# A nanobody interface on a bacterial putative pre-16S rRNA nuclease

This site on the bacterial putative pre-16S rRNA nuclease posed a problem of mixed chemistry. Aromatic and aliphatic side chains on its strands lay beside helices bearing charged groups, so a binder had to cover nonpolar surface without leaving charges buried and unpaired. All structures and effects on binding described here were computed rather than measured, and may be mistaken.

Target sequence: MRWLGLDIGQKRIGVAVSDEAEMFAFPLTVIQRTSLGADVKAVLALIAEHGVAGVVVGEPLEMSGKVGAAVLRTRVFTDALRLQYGGELIFVDERFSTVEAERVLLSADTSRARRKQVVDKVAASVILQQHLERKKA

Starting nanobody: DVQLVESGGGLVQPGGSLRLSCAASESLLSVLIIAWYRQGPGEQRELVAVILLTGTTKYADSVKGRFTISRDNAKNMVYLLMSNLRPEDTAVYYCNRNEFAPWGQGTQVTVSS

The predicted pose of the binder on its target:
Amino acid sequence: MRWLGLDIGQKRIGVAVSDEAEMFAFPLTVIQRTSLGADVKAVLALIAEHGVAGVVVGEPLEMSGKVGAAVLRTRVFTDALRLQYGGELIFVDERFSTVEAERVLLSADTSRARRKQVVDKVAASVILQQHLERKKA
Amino acid sequence: DVQLVESGGGLVQPGGSLRLSCAASESLLSVLIIAWYRQGPGEQRELVAVILLTGTTKYADSVKGRFTISRDNAKNMVYLLMSNLRPEDTAVYYCNRNEFAPWGQGTQVTVSS
């Protein structure tokens, strides 16, 4: 089945998508947030466009492992999404996904400005890839 | 916007080997992910192998141990070395950044006695 990965931030949502064989998570796009309703609609449109049957959302726990404001904001989004999305929805610990995304981007011959533009969708792909790897274990 | 061109396909006997090439129009150091896909007769296009700029590779189960993806950043080339080829490997092979970027012409691989 095809999965969508989400890195839900305050200003932007990073998006990744898997192949049908659940082998690899590809960075897809970045949604510039405007309002909860519009943001949910944009994600639903991607779910429909790509034939997505499952969604993985990064859980931005504090480094201590505690639920903080970022997790609560993420749950506001996913609660709103769930009102219109009836498929599978999984949370994955993302405490290190941004560090991994930055490490990957620094290995590329990519300017600081370009790295800033794409880091959110690369982080989403790290989040989604963790889920795909766990399913194989 | 990088353009990718496939080459190196041909007719090969079962058990044979073939190396496909993927030539990039610009530096591969700016391209994070390159993947090989294939589409057999009457089949959907499927992901075969992925290589990241970091050198990390991933393979479909159907080709593990037989195919090797590699990249040569100095030549702006990605390769797919296919060994111990089987009739079911017969397909048009494509390289791309993901499945949503524009597709090239592909290169035909035919495995037949």

Residues are numbered sequentially along each chain, not by an antibody scheme, and belong to the nanobody unless assigned to the target. Each mutant was made from, and compared with, the best design so far, the incumbent.

## CDR1 and CDR2 at the target's strands

Replacing Leu29 with Arg and Ile33 with Val, both in CDR1, was predicted to strengthen binding. Position 29 gave up its packing and backbone hydrogen bond with target Asp109. The smaller Val33 stayed against target Phe24 and Phe26, while its contact with target Pro27 lapsed, though it reappeared in later models. These losses did not explain the gain, and neither replacement could be credited alone. Both were carried forward.

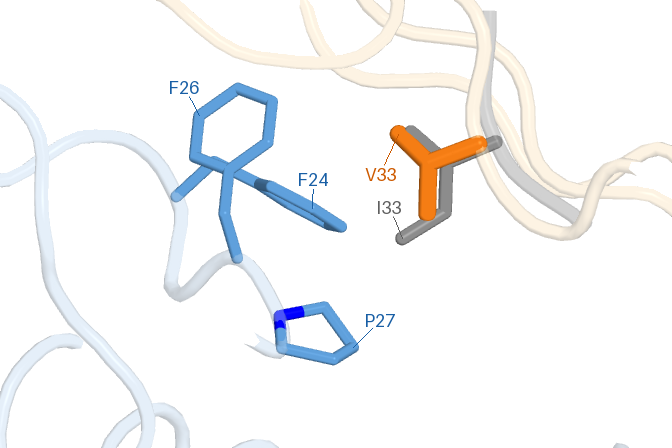
Ile33 to Val, with the old side chain in gray, the new one in orange, and target Phe24, Phe26 and Pro27 in blue. Each close-up shows one of several predicted models, with close polar atoms joined by dashes; the text goes by what most predictions agree on, which may be fewer bonds.

Leu52 to Pro, in CDR2, was predicted to boost binding and joined the incumbent. Both side chains rested on target Phe24, but the surroundings adjusted: Leu32 reached target Pro27 and Val122, Val50 reached target Phe26, and Lys58 left target Phe24. Because proline restricts the backbone, it may have held the loop in a shape that seated its neighbors better.

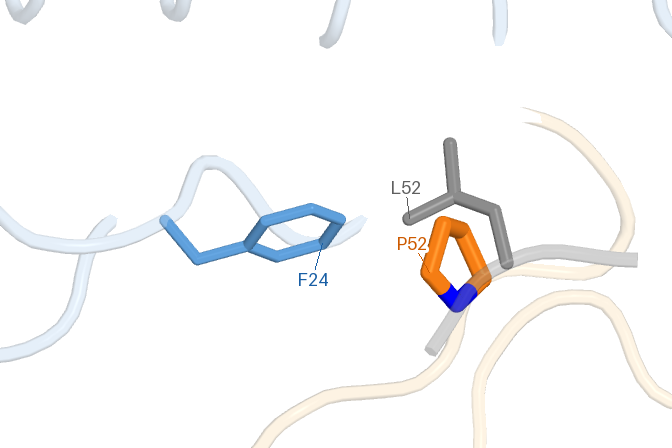
Leu52 to Pro beside target Phe24.

Ser30 to Glu, in CDR1, left predicted binding essentially unchanged. The backbone hydrogen bond to target Arg114 persisted, and glutamate added a salt bridge to the same residue. That ion pair may only have repaid the cost of displacing water from its charges. Ser30 was retained.

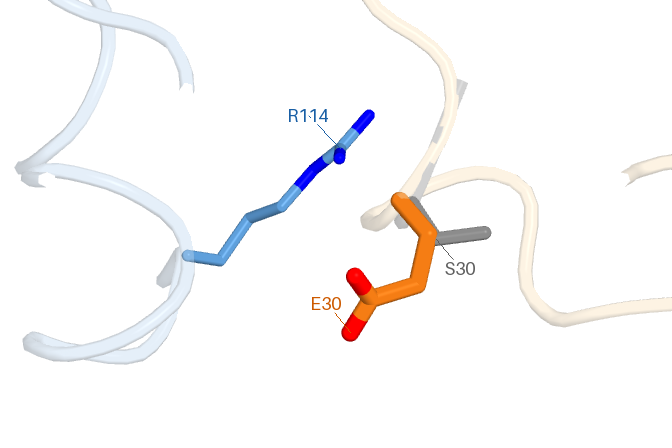
Ser30 to Glu beside target Arg114.

A mutant combining Val33 to Met in CDR1 with Tyr59 to Pro in CDR2 was predicted to bind far more weakly and was discarded. Methionine kept target Phe26 and Pro27 but exchanged target Phe24 for Ala25. Position 59 lost its marginal contact with target Met23, from which framework Leu47 also separated. New packing by Leu32 and Leu53 did not compensate. Either poorer coverage of the aromatic surface or backbone distortion by proline could have been responsible.

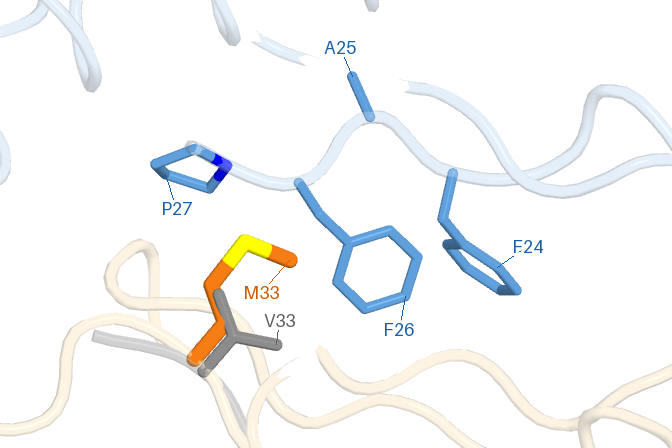
Val33 to Met among target Phe24, Ala25, Phe26 and Pro27.

## CDR3 and the charged borders

With Lys58 to Tyr in CDR2 and Phe100 to Leu in CDR3, predicted binding was much weaker, and the incumbent stood. Tyrosine lay against target Met23, Phe24 and Gln129 and removed a positive charge near target Lys136, but forfeited the salt bridge to target Glu133. Whereas Phe100 had spanned target Arg2, Val17 and His50, leucine reached only the histidine. The lost ion pair, the lost ring, or both probably outweighed the added packing.

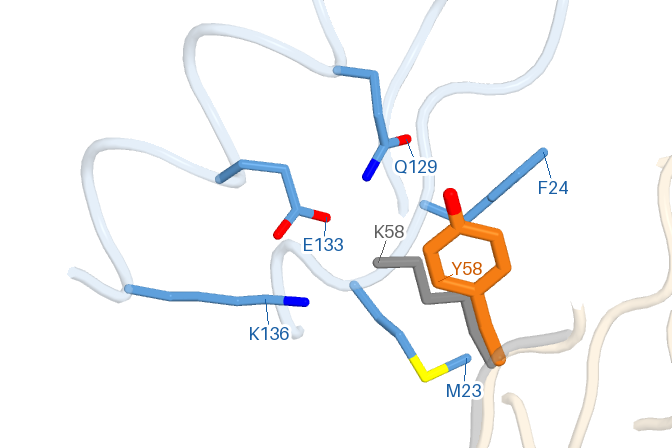
Lys58 to Tyr with target Met23, Phe24, Gln129, Glu133 and Lys136.

Four CDR3 replacements, Arg97 to Lys, Asn98 to Lys, Glu99 to Tyr and Phe100 to Leu, were together predicted to diminish binding greatly. Positions 97 and 98 lost touch with target Phe26, and the salt bridge from Glu99 to target Arg2 disappeared. Tyr99 instead covered target Val17, Phe26, Leu28 and His50, hydrogen bonding to the histidine, which Leu100 now only grazed. The nanobody also shifted, rearranging its CDR1 contacts, so the new aromatic packing may have come at the expense of the overall fit. None of these replacements was kept.

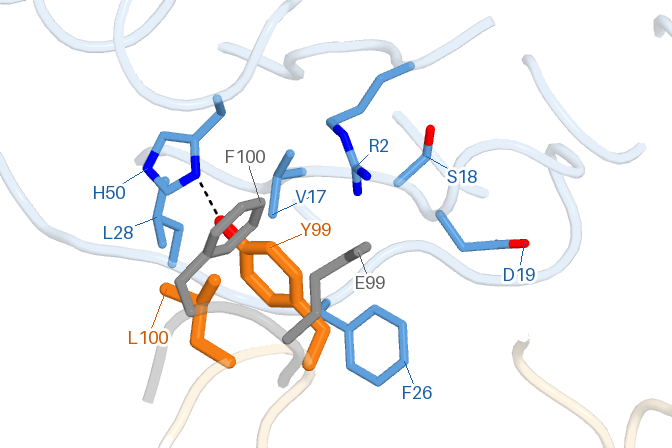
Glu99 to Tyr and Phe100 to Leu near target Arg2, Val17, Phe26, Leu28 and His50.

Leu53 to Arg and Tyr59 to Leu in CDR2, with Asn98 to Asp and Glu99 to Asp in CDR3, were predicted to weaken binding severely and were rejected. The mutant could not be placed reliably, leaving its contacts unknown. In the incumbent, Leu53 met target Ala108 and Asn98 met target Phe26, nonpolar partners that might accommodate charges poorly. Tyr59 had only brushed target Met23, while a shorter acid at position 99 might not reach target Arg2.

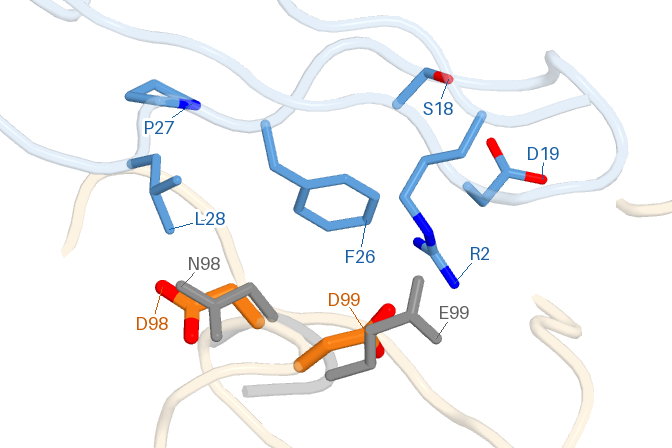
Glu99 to Asp and Asn98 to Asp, superimposed on the incumbent's pose, near target Arg2, Asp19, Phe26 and Leu28.

Predicted binding was also far weaker when Leu53 to Arg and Asn98 to Asp accompanied Val50 to Ala in CDR2 and Glu99 to Leu in CDR3. No dependable binding geometry emerged, and the mutant was dropped. Alanine would offer less surface to target Phe24 and Phe26, and leucine could not form an ion pair with target Arg2. The two replacements shared with the preceding mutant were suspect, but neither was isolated.

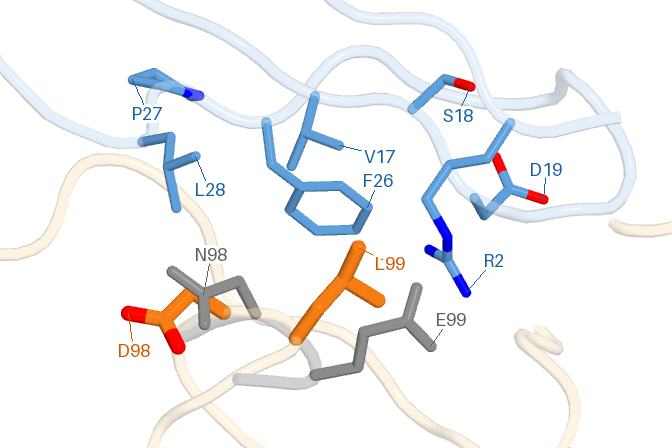
Glu99 to Leu and Asn98 to Asp near target Arg2, Val17, Phe26 and Leu28.

## The loops beside the target's helices

Arg29 to Thr with Ser30 to Ala, in CDR1, made no appreciable difference to predicted binding, so the incumbent remained. Arginine had only skimmed target Ala108 and Thr110, and threonine found no lasting partner. Ala30 preserved the hydrogen bond to target Arg114, and Lys58 regained target Phe24. Position 30 probably tolerated serine, glutamate and alanine because its hydrogen bond came from the backbone.

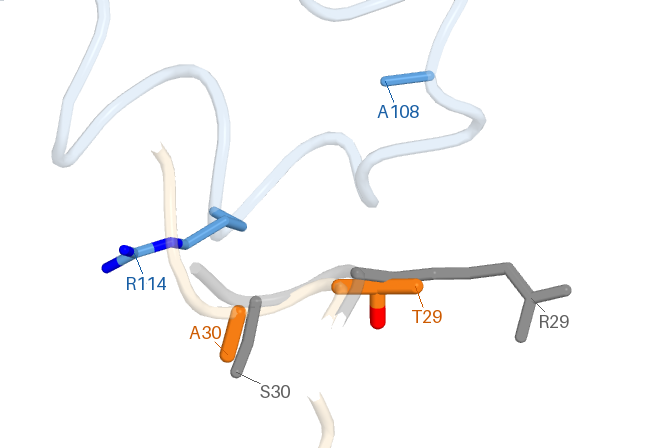
Arg29 to Thr and Ser30 to Ala with target Ala108 and Arg114.

The mutant bearing Leu53 to Ile in CDR2 and Glu99 to Ser in CDR3 was predicted to bind more weakly and was set aside. Isoleucine maintained contact with target Ala108, but serine reduced the salt bridge with target Arg2 to a glancing touch. The Ser30 hydrogen bond and some packing by Leu32 and Val50 were lost too. The missing charge was a plausible cause, although altered branching at position 53 could have contributed.

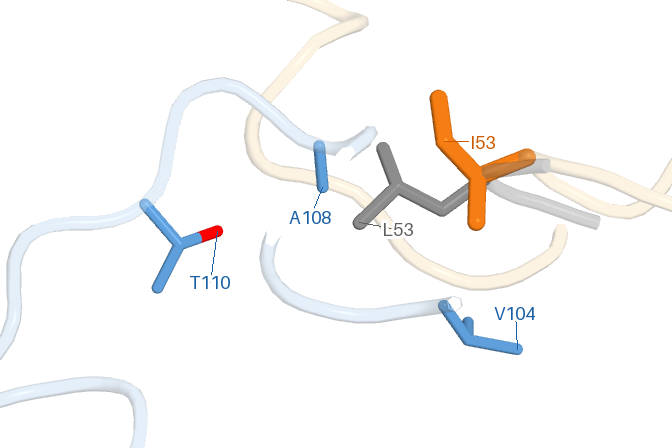
Leu53 to Ile beside target Val104, Ala108 and Thr110.

Thr54 to Val in CDR2, paired with Asn98 to Met in CDR3, was predicted to diminish binding sharply, and neither was adopted. Threonine had lain against target Ser107 and Ala108, and asparagine against target Phe26. Both replacements removed polar groups, but this mutant yielded no trustworthy complex and could not show which mattered.

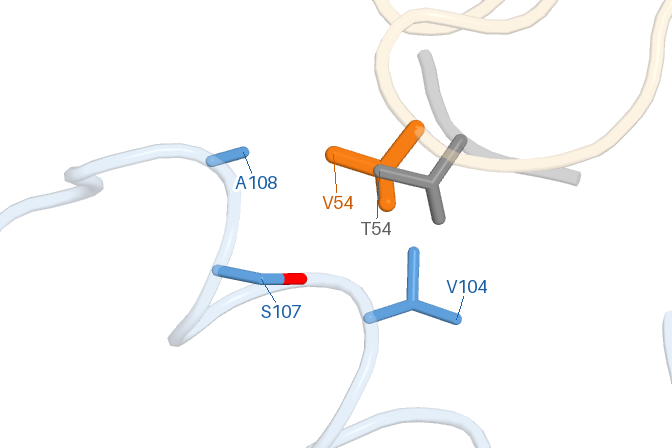
Thr54 to Val beside target Val104, Ser107 and Ala108.

## The aromatic center and its surroundings

Combining Ser30 to Glu, Leu32 to Val, Val50 to Ile and Phe100 to Tyr across the three CDRs made predicted binding much weaker. The mutant had no well-defined placement and was discarded. Glu30 had been neutral alone, which pointed toward the other replacements. Val32 might have fallen short of target Pro27, Val118 and Val122, and Ile50 might have crowded target Phe24 and Phe26. The added hydroxyl of Tyr100 could also have fitted poorly among target Arg2, Val17 and His50.

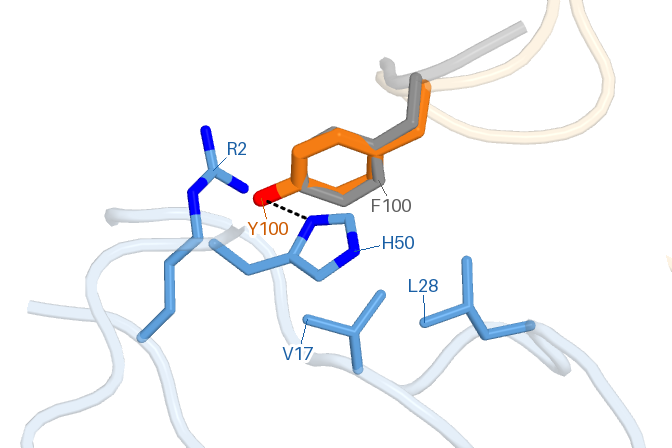
Phe100 to Tyr among target Arg2, Val17, Leu28 and His50.

Ser30 to Ala, Thr54 to Ile, Tyr59 to Ile and Phe100 to Met, again spanning the CDRs, were predicted to weaken binding greatly and were not retained. Here too the binding orientation was uncertain. Ala30 had been tolerated earlier, and Tyr59 made little contact, although it might have supported the fold. Other possible causes were branched bulk at position 54, beside target Ser107 and Ala108, and loss of the flat ring at position 100.

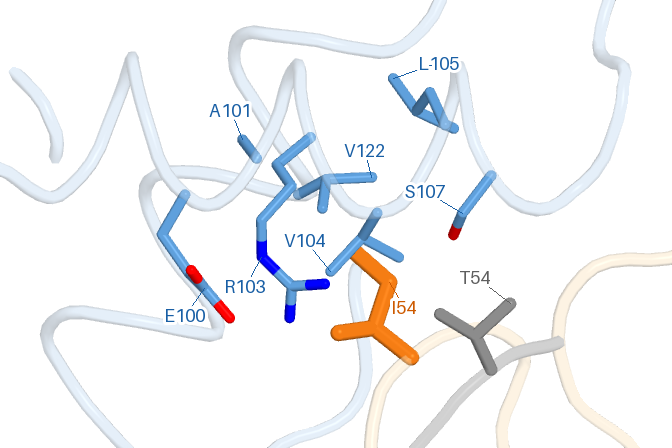
Thr54 to Ile, superimposed on the incumbent's pose, near target Arg103, Val104, Leu105 and Ser107.

Asn98 to Met alone, in CDR3, gave far weaker predicted binding and was rejected. No reliable complex showed what became of the contact with target Phe26. A long, flexible, nonpolar chain may have suited this position less well than the compact, planar amide. Because this replacement could account for the earlier loss when paired with Thr54 to Val, the effect of that valine remained unresolved.

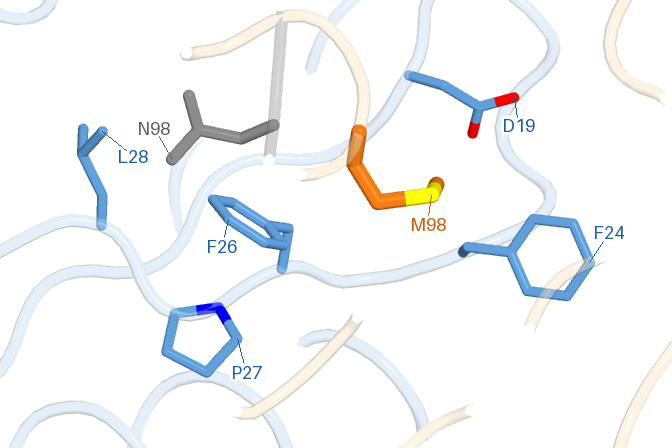
Asn98 to Met with target Asp19, Phe24, Phe26, Pro27 and Leu28.

A mutant with Val31 to Leu and Ile34 to Val in CDR1, Thr54 to Gln in CDR2 and Asn98 to His in CDR3 was predicted to bind more tightly and became the incumbent. Positions 31 and 34 made no persistent target contact before or after. Position 54 moved from target Ser107 and Ala108 to target Val104, while His98 kept target Phe26 and added target Leu28. Histidine, planar and polar like asparagine, may have extended the packing while preserving properties that methionine lacked. No single replacement could be assigned the gain.

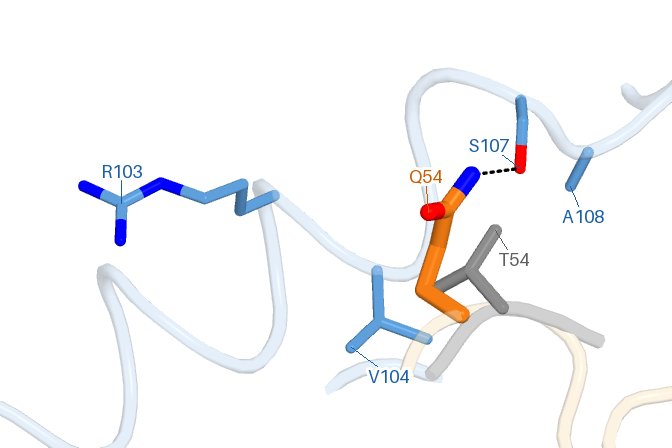
Thr54 to Gln beside target Arg103, Val104, Ser107 and Ala108.

## The interface as a whole

This last incumbent was the best design overall and was predicted to bind far more tightly than the starting nanobody. It carried Arg29, Leu31, Val33, Val34, Pro52, Gln54 and His98.

Final nanobody: DVQLVESGGGLVQPGGSLRLSCAASESLRSLLVVAWYRQGPGEQRELVAVIPLQGTTKYADSVKGRFTISRDNAKNMVYLLMSNLRPEDTAVYYCNRHEFAPWGQGTQVTVSS

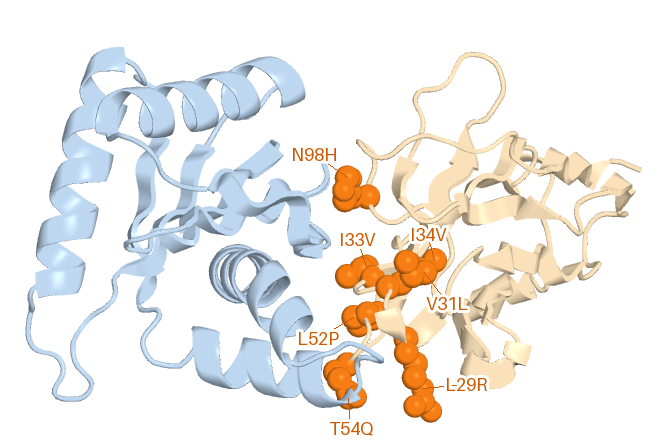
The final complex, with the target in pale blue, the nanobody in pale orange, and side chains that differ from the start as orange spheres.

The predictions favored a compact nonpolar surface over target Phe24 and Phe26, formed by Val33, Ala35, Leu47, Val50 and Pro52. Leu32 extended it toward target Pro27 and Val122, and Leu53 and Gln54 met the helix at target Val104. In CDR3, the preferred designs had a planar, polar side chain at position 98 and phenylalanine at position 100, against target Arg2, Val17 and His50. They also kept two salt bridges, from Lys58 to target Glu133 and from Glu99 to target Arg2.

Positions 29 and 30 tolerated varied side chains, and an extra salt bridge there brought no predicted benefit. The clearest replacement to avoid was methionine at position 98. On the less direct evidence of combined replacements, the predictions also disfavored placing charges at positions 53 and 98, putting a long side chain at position 33, resizing Val50, replacing Phe100, or giving up either retained salt bridge.